Reviewing a minibinder for tRNA pseudouridine synthase A

A loop lysine stands out at this site on tRNA pseudouridine synthase A from Bacteriovoracales, offering a positive charge alongside hydrophobic side chains and a pair of helical asparagines.

Target sequence: MNTYKITFSYNGSGFFGWQKQIDQKSIQGEIEKVVQKISKSQDIQVVGCGRTDAGVHAVKQVTRVKMPLKIEEDNLKNALNSLLPESIRASHVEMAHDDFQPVYDAKSKTYRYIFSLNKISNPFLKDTVSFIGKDINLTKMNEACKIFIGSHDFEGFSTKGTPVKTTIREITKCHIFKENINYGPGLSEDVYIFEVSGSGFLKQMVRLVVSAVWSYAEGKIEERDILNQFNNPSENKIAPTAPPQGLYLFDVQY

Starting minibinder, 66 residues: MDEIKRIIKEAQKLSKEEYKALIKETWRKFKEATRSGASEEEIFFYLELAVDLEERKRDYFIKKNN

Co-folded model of the target and the binder:
Amino acid sequence: MNTYKITFSYNGSGFFGWQKQIDQKSIQGEIEKVVQKISKSQDIQVVGCGRTDAGVHAVKQVTRVKMPLKIEEDNLKNALNSLLPESIRASHVEMAHDDFQPVYDAKSKTYRYIFSLNKISNPFLKDTVSFIGKDINLTKMNEACKIFIGSHDFEGFSTKGTPVKTTIREITKCHIFKENINYGPGLSEDVYIFEVSGSGFLKQMVRLVVSAVWSYAEGKIEERDILNQFNNPSENKIAPTAPPQGLYLFDVQY
Amino acid sequence: MDEIKRIIKEAQKLSKEEYKALIKETWRKFKEATRSGASEEEIFFYLELAVDLEERKRDYFIKKNN
């Protein structure tokens, strides 16, 4: 059995998330099919560094792939990219130690949430940018971002899922900046990027945090409401879950 | 494909060094086919051949008993 560390990028539109599910198209499922075909074996393993929900994208999904066939790294990368659907690409392939743990070995993960304040969506960006239609400003949003930095109990900014030992997480970077997306000649869009880094994230945590940032900037919640969710978490969310199409698993550090 | 099966059959007559060289050359042709925009049929031919040679490499070099 040969262990690889493979970085995938993917557009999550049209997929029911990373995690393989019965009768639903998933990113993991498509990768497993291709790995099985390349190795001519059902005895394979595909384990990502983090689950992404339906419609969520990744720039760097770092994945452990185990298969019984040994193939040179560049050849495996080219074979994967010849067989994977266009929405999924292997960007890096290397041999890894057999005990590589993509979740537990990760030192830091960075997500980006890309959004526009415009009410009317750009049809060319509807699946990769969230058009939220809000009259809020960058200064107020960054005030809220600062509140989330540090070690806190993020239970109140998460949804129930796979059991976890603790809901304490540390956010080391949290900010919003403007960016111009150039996607063709004469085709550009001004957007905002919410960028957050930390040791790990709970289910839907990034989408709940960025929505709380928006709600704070709208004046719908105050700093004390955020702090109260850290200290006395409620099952009732203080902001709705942000749409999935704006979220990207952007970077993972080992 | 019948052509791939024929090539695999003839490859069984090669020395260990010749067999490894065939694997390298097959991957090289695959890479060149993808870069040059060759037909899907040609690209997949070299890919299937390369993978079949890699799979059978273990059986071919029986001295590595499991």
């Amino acid at each position: 059995m040969n262990t690889y560390k493979i970085t995938f990028s993917y557009n999550g539109s049209g997929f029911f998330g990373w995690q393989k599910q019965i009768d639903q198209k998933s990113i993991q499922g498509e990768i497993e099919k291709v790995v099985q075909k390349i190795s001519k074996s059902q005895d394979i393993q595909v384990v990502g560094c983090g689950r992404t929900d339906a419609g969520v994208h990744a720039v760097k999904q770092v994945t452990r792939v185990k298969m019984p066939l040994k193939i040179e790294e560049d050849n495996l990368k080219n074979a994967l990219n010849s067989l994977l659907p266009e929405s999924i690409r292997a960007s890096h392939v290397e041999m890894a130690h057999d005990d590589f743990q993509p979740v537990y070995d990760a030192k830091s993960k960075t997500y980006r949430y890309i959004f526009s304040l415009n009410k009317i969506s750009n049809p060319f960006l509807k699946d990769t940018v969230s058009f939220i239609g809000k009259d809020i400003n960058l200064t107020k949003m960054n005030e809220a971002c600062k509140i989330f930095i540090g070690s806190h109990d993020f239970e109140g900014f998460s949804t129930k899922g796979t059991p976890v030992k603790t809901t304490i997480r540390e956010i080391t970077k949290c900010h919003i900046f403007k960016e111009n997306i150039n996607y063709g000649p004469g085709l550009s869009e001004d957007v905002y990027i919410f960028e957050v880094s930390g040791s790990g994230f709970l289910k839907q945590m990034v989408r709940l945090v960025v929505s709380a940032v928006w709600s704070y900037a709208e004046g719908k919640i105050e700093e004390r409401d955020i702090l109260n969710q850290f200290n006395n978490p409620s099952e009732n969310k203080i902001a709705p879950t942000a749409p999935p199409q704006g979220l990207y698993l952007f970077d993972v550090q080992y | 494909m019948d052509e791939i099966k024929r090539i695999i059959k003839e490859a069984q007559k090669l020395s260990k060094e010749e067999y490894k060289a065939l694997i390298k050359e097959t991957w090289r042709k695959f890479k060149e086919a993808t870069r040059s925009g060759a037909s899907e049929e040609e690209i997949f031919f070299y890919l299937e051949l390369a993978v079949d040679l890699e799979e059978r490499k273990r059986d071919y070099f029986i001295k590595k008993n499991n």

That lysine is the target's Lys40. From binder helix 3, Glu48 and Asp52 form salt bridges with it, while Val51 and Glu55 lie against it. On the same helix, Leu47 meets target Ala79 and Leu83, and Glu54 meets target Leu69. From binder helix 2, Trp27 covers target Ile71, Asn75 and Ala79, Phe30 covers target Asn78, Ala79 and Ser82, and Lys31 pairs with target Asp74. Every structure here, like every gain, loss or tie, is computed rather than measured.

The first mutant, Lys31Ile, shows a loss of predicted binding relative to the starting baseline. Isoleucine cannot keep the salt bridge to target Asp74, and the binder has no reliable placement, suggesting that this polar spot suits a hydrocarbon poorly.

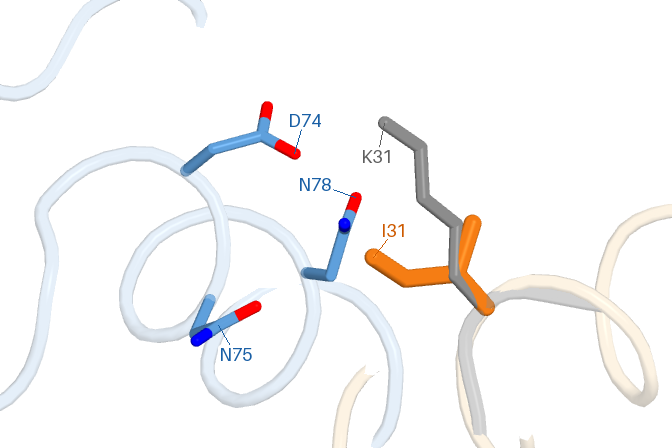
Lys31Ile is overlaid on the earlier pose near target Asp74, Asn75 and Asn78, with the old side chain gray, the new one orange and target residues blue. Only one of the repeated predictions is pictured each time, with dashes for its possible hydrogen bonds; the description keeps to bonds found in a majority of the models.

Lys31Asn/Glu40Lys strongly favors predicted binding and becomes the baseline. Binder position 31 trades its salt bridge for hydrogen bonds to target Asn75 and Asn78, plausibly because a short amide can both donate to and accept from other amides. Binder position 40 makes no lasting contact before or after. Asn31 is thus the likelier cause, though neither change is tested alone.

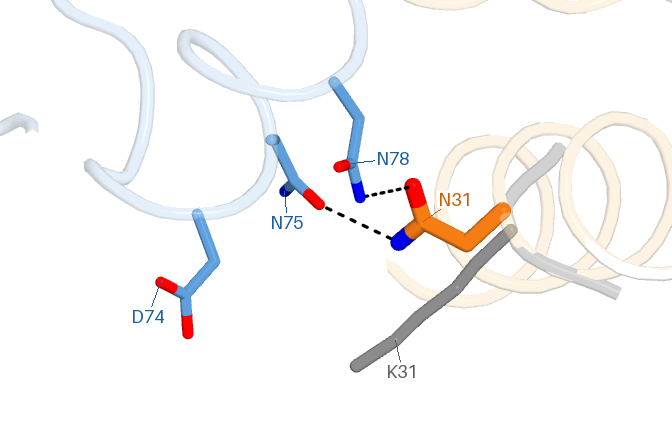
Lys31Asn is shown with target Asp74, Asn75 and Asn78.

What Asn31Asp/Glu55Val does is reduce predicted binding. The aspartate, which lacks the amide's donor group, keeps the hydrogen bond to target Asn78 but loses Asn75. The valine rests on target Leu69, whereas the glutamate lay against target Lys40. Either shift could be responsible.

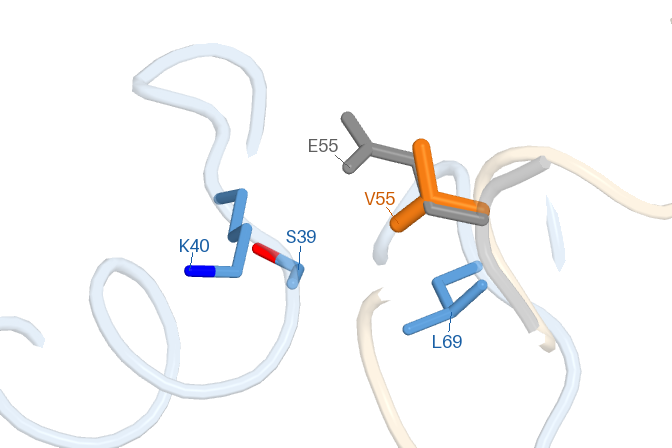
Glu55Val is shown with target Ser39, Lys40 and Leu69.

Between Phe30Pro/Glu54Ser and the baseline, the predicted advantage goes to the baseline by a wide margin. No dependable complex emerges. Proline removes the ring over target Asn78, Ala79 and Ser82 and may distort binder helix 2, while serine offers less reach toward target Leu69.

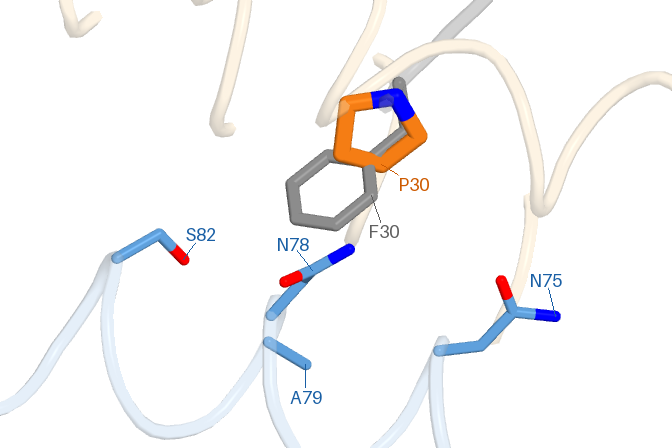
Phe30Pro is overlaid on the earlier pose near target Asn75, Asn78, Ala79 and Ser82.

With Trp27His/Phe30Trp, the complex is expected to form far less readily, and its geometry is uncertain. Histidine offers less surface to target Ile71 and Asn75, and tryptophan may be too bulky where phenylalanine fitted. The effects cannot be separated.

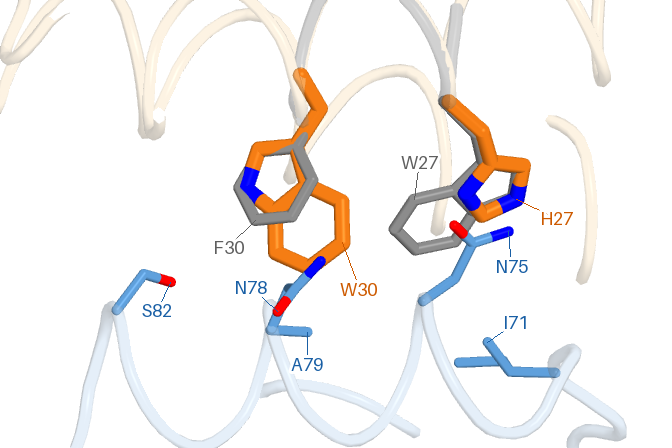
Trp27His/Phe30Trp is overlaid on the earlier pose near target Ile71, Asn75, Asn78, Ala79 and Ser82.

The predicted affinity of Phe44Asp comes out about even with the baseline, which stays. Phenylalanine rested on target Leu83, which aspartate only grazes. Binder Glu48 also loses its salt bridge to target Lys40, while binder Trp27 gains contact with target Ala79. Either that gain compensates or the lost contacts contribute little.

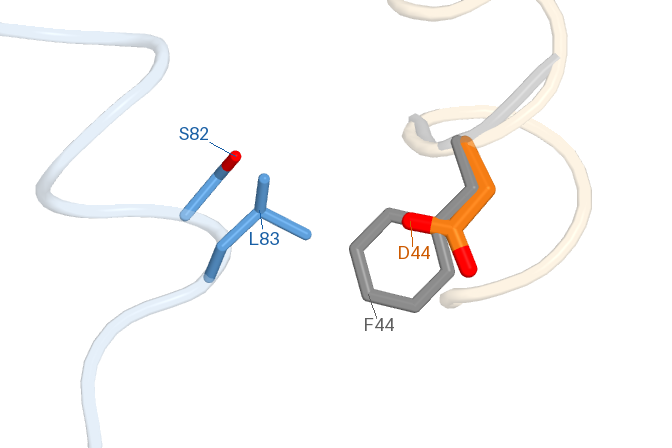
Phe44Asp is shown with target Ser82 and Leu83.

For Val51Leu/Glu54Lys, the result is a large loss of predicted binding. Leucine keeps valine's contact with target Ile38 but leaves Lys40. The new lysine stays on target Leu69 and adds a hydrogen bond to the backbone of target Lys70, and binder Phe44 shifts from target Leu83 to Ser82. These contacts do not explain so large a drop.

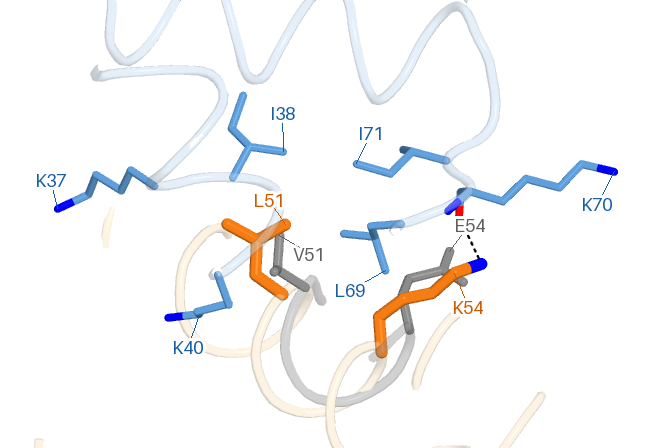
Val51Leu/Glu54Lys is shown with target Ile38, Lys40, Leu69 and Lys70.

Trp27Asn/Val51Tyr strongly disfavors binding in the model, leaving no credible bound arrangement. Asparagine gives up the broad ring over target Ile71 and Asn75, and tyrosine may crowd the space valine occupied by target Ile38 and Lys40.

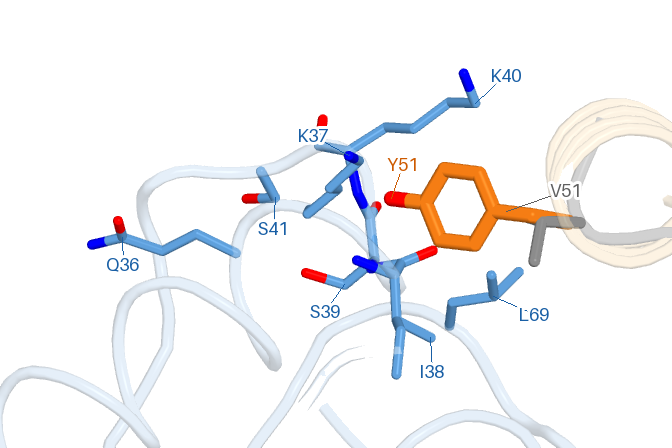
Val51Tyr is overlaid on the earlier pose near target Ile38, Ser39, Lys40 and Leu69.

What Phe30Leu does, on its own, is sharply reduce predicted binding. The binder no longer settles convincingly on the site. Leucine is also hydrophobic, so the surface at target Asn78, Ala79 and Ser82 seems to need the size or flat shape of the phenyl ring.

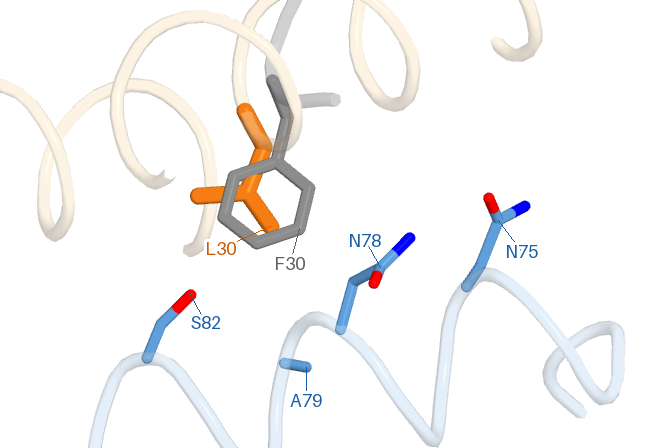
Phe30Leu is shown with target Asn75, Asn78, Ala79 and Ser82.

Comparing Leu47Thr/Glu55Lys with the baseline gives the baseline a large computed advantage, and the mutant cannot be placed reliably. Threonine is smaller and more polar than the leucine that met target Ala79 and Leu83, and the new lysine may repel target Lys40.

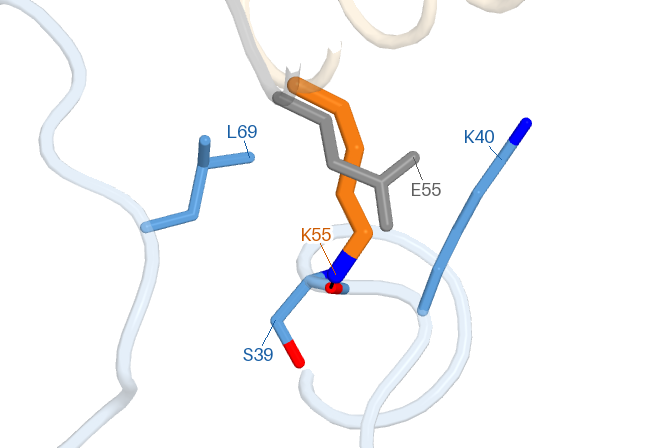
Glu55Lys is shown with target Ser39, Lys40 and Leu69.

With Phe30Met, the complex is predicted to form less readily, though the setback is milder than with leucine. Methionine holds target Asn78 and Ala79 but misses Ser82. Binder Trp27 and Asn31 gain packing against target Ala79 and Asn78 respectively, while binder Glu55 leaves target Lys40. A long, flexible chain appears to replace the ring only in part.

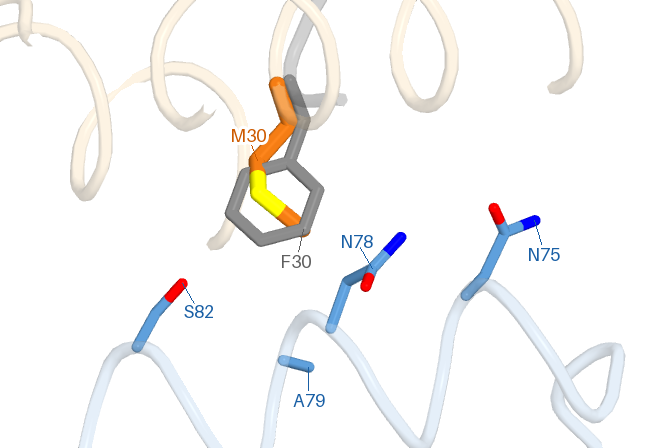
Phe30Met is shown with target Asn75, Asn78, Ala79 and Ser82.

The computed affinity of Phe30Asn/Phe44Leu comes out far behind the baseline, with no trustworthy structure. Both rings are removed from the target surface running from Asn78 to Leu83. Binder position 30 is the stronger suspect, since single changes there already hurt and position 44 tolerates aspartate.

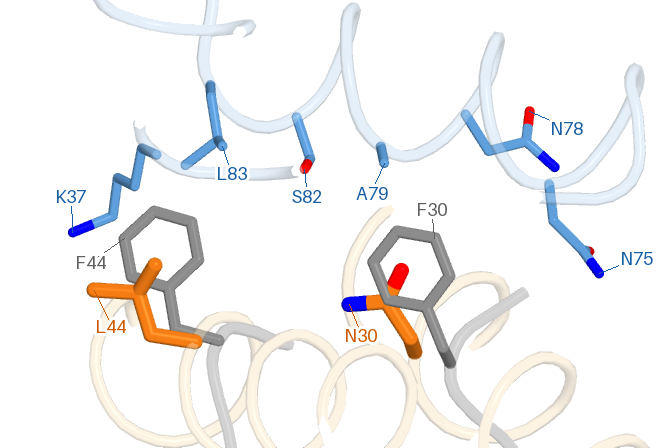
Phe30Asn/Phe44Leu is shown with target Asn78, Ala79, Ser82 and Leu83.

For Asn31Ser/Phe44Gln, the result is a loss of modelled binding. Serine hydrogen-bonds to target Asn78 but no longer to Asn75, perhaps for lack of reach. Glutamine leaves target Leu83 and merely brushes Lys37. Binder Glu48 and Glu55 also disengage from target Lys40, so the cause may be shared.

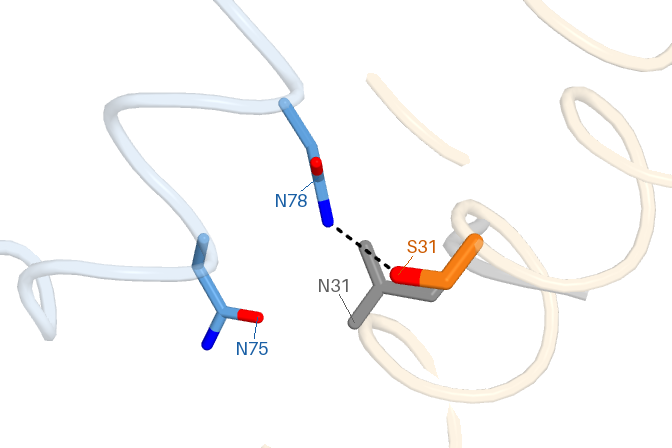
Asn31Ser is shown with target Asn75 and Asn78.

Val51Leu alone favors predicted binding and joins the baseline. Leucine stays against target Ile38 and gives up Lys40, while binder Trp27 gains target Ala79 and binder Phe44 gains target Ser82. The larger aliphatic group may seat both helices better. This also implicates Glu54Lys in the earlier Val51Leu/Glu54Lys loss, possibly because it adds positive charge near target Lys40 and Lys70.

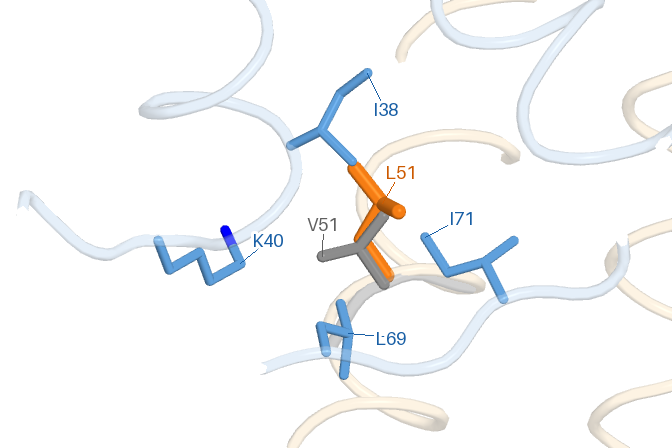
Val51Leu is shown with target Ile38, Lys40, Leu69 and Ile71.

What Leu47Phe/Arg58Glu does is greatly reduce expected binding, leaving the binder's position unresolved. Phenylalanine may overfill the space leucine took at target Ala79 and Leu83. The arginine only skimmed target Pro68, but reversing its charge could matter too.

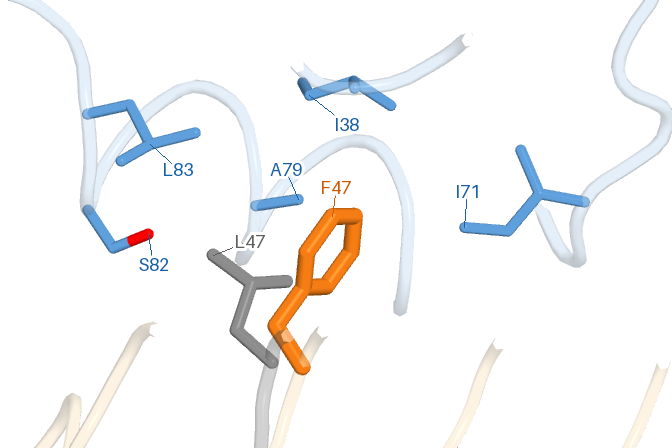
Leu47Phe is shown with target Ile38, Ile71, Ala79, Ser82 and Leu83.

Between Asn31Arg/Asp52His and the baseline, the predicted advantage lies with the baseline. Arginine hydrogen-bonds to target Asn75 but loses Asn78, and histidine replaces the salt bridge to target Lys40 with simple packing. Either could account for the loss.

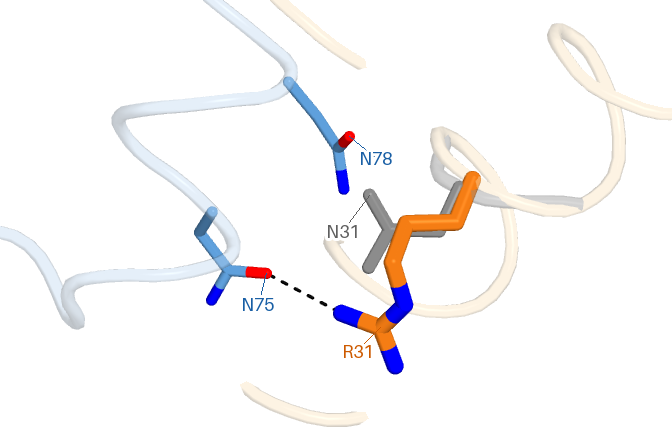
Asn31Arg is shown with target Asn75 and Asn78.

With Asp52Ser/Tyr60His, the complex is predicted to form more readily, and both changes are kept. Serine gives up the salt bridge and has only glancing contact with target Lys40, while binder position 60 has no stable contact in either form. The contacts do not explain the gain, but that salt bridge appears dispensable.

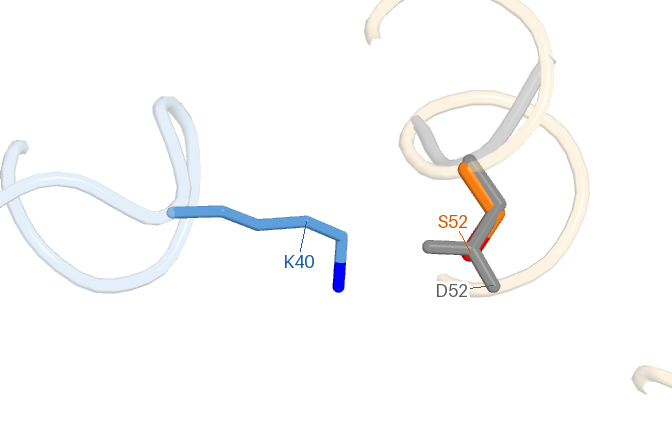
Asp52Ser is shown with target Lys40.

The best design overall carries Lys31Asn/Glu40Lys/Val51Leu/Asp52Ser/Tyr60His and is predicted to bind far better than the start.

Final sequence: MDEIKRIIKEAQKLSKEEYKALIKETWRKFNEATRSGASKEEIFFYLELALSLEERKRDHFIKKNN

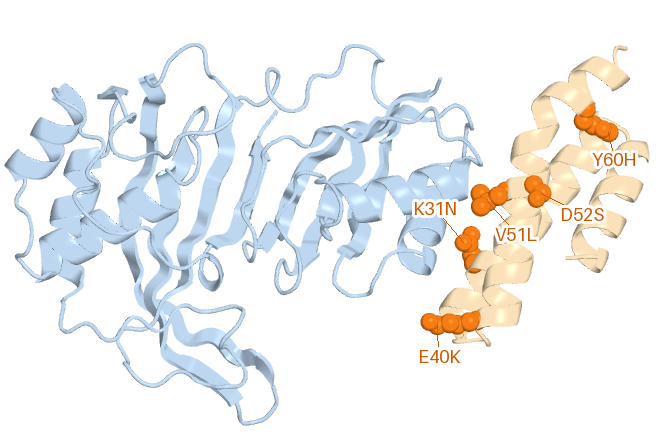
The final complex has the target in pale blue, the binder in pale orange and the side chains that differ from the start as orange spheres.

On binder helix 2, the predictions favor phenylalanine at position 30, over target Asn78, Ala79 and Ser82, where even methionine and leucine fall short. They favor asparagine at 31, the only residue tried there that hydrogen-bonds to both target Asn75 and Asn78, and they disfavor isoleucine. Binder Trp27 looks worth keeping over target Ile71, Asn75 and Ala79, though it is only ever changed in double mutants.

On helix 3, the predictions favor mid-sized aliphatic side chains: leucine at 51 against target Ile38 and, on the weaker evidence of paired changes, leucine at 47 against target Ala79 and Leu83. Mutants with an aromatic ring at either position fare far worse. Binder Glu48 and Glu55 remain on target Lys40, and Glu54 on target Leu69, and lysine at binder position 54 or 55 seems best avoided. Not every contact appears necessary, since binder position 44 tolerates losing its ring and position 52 does not need an acid.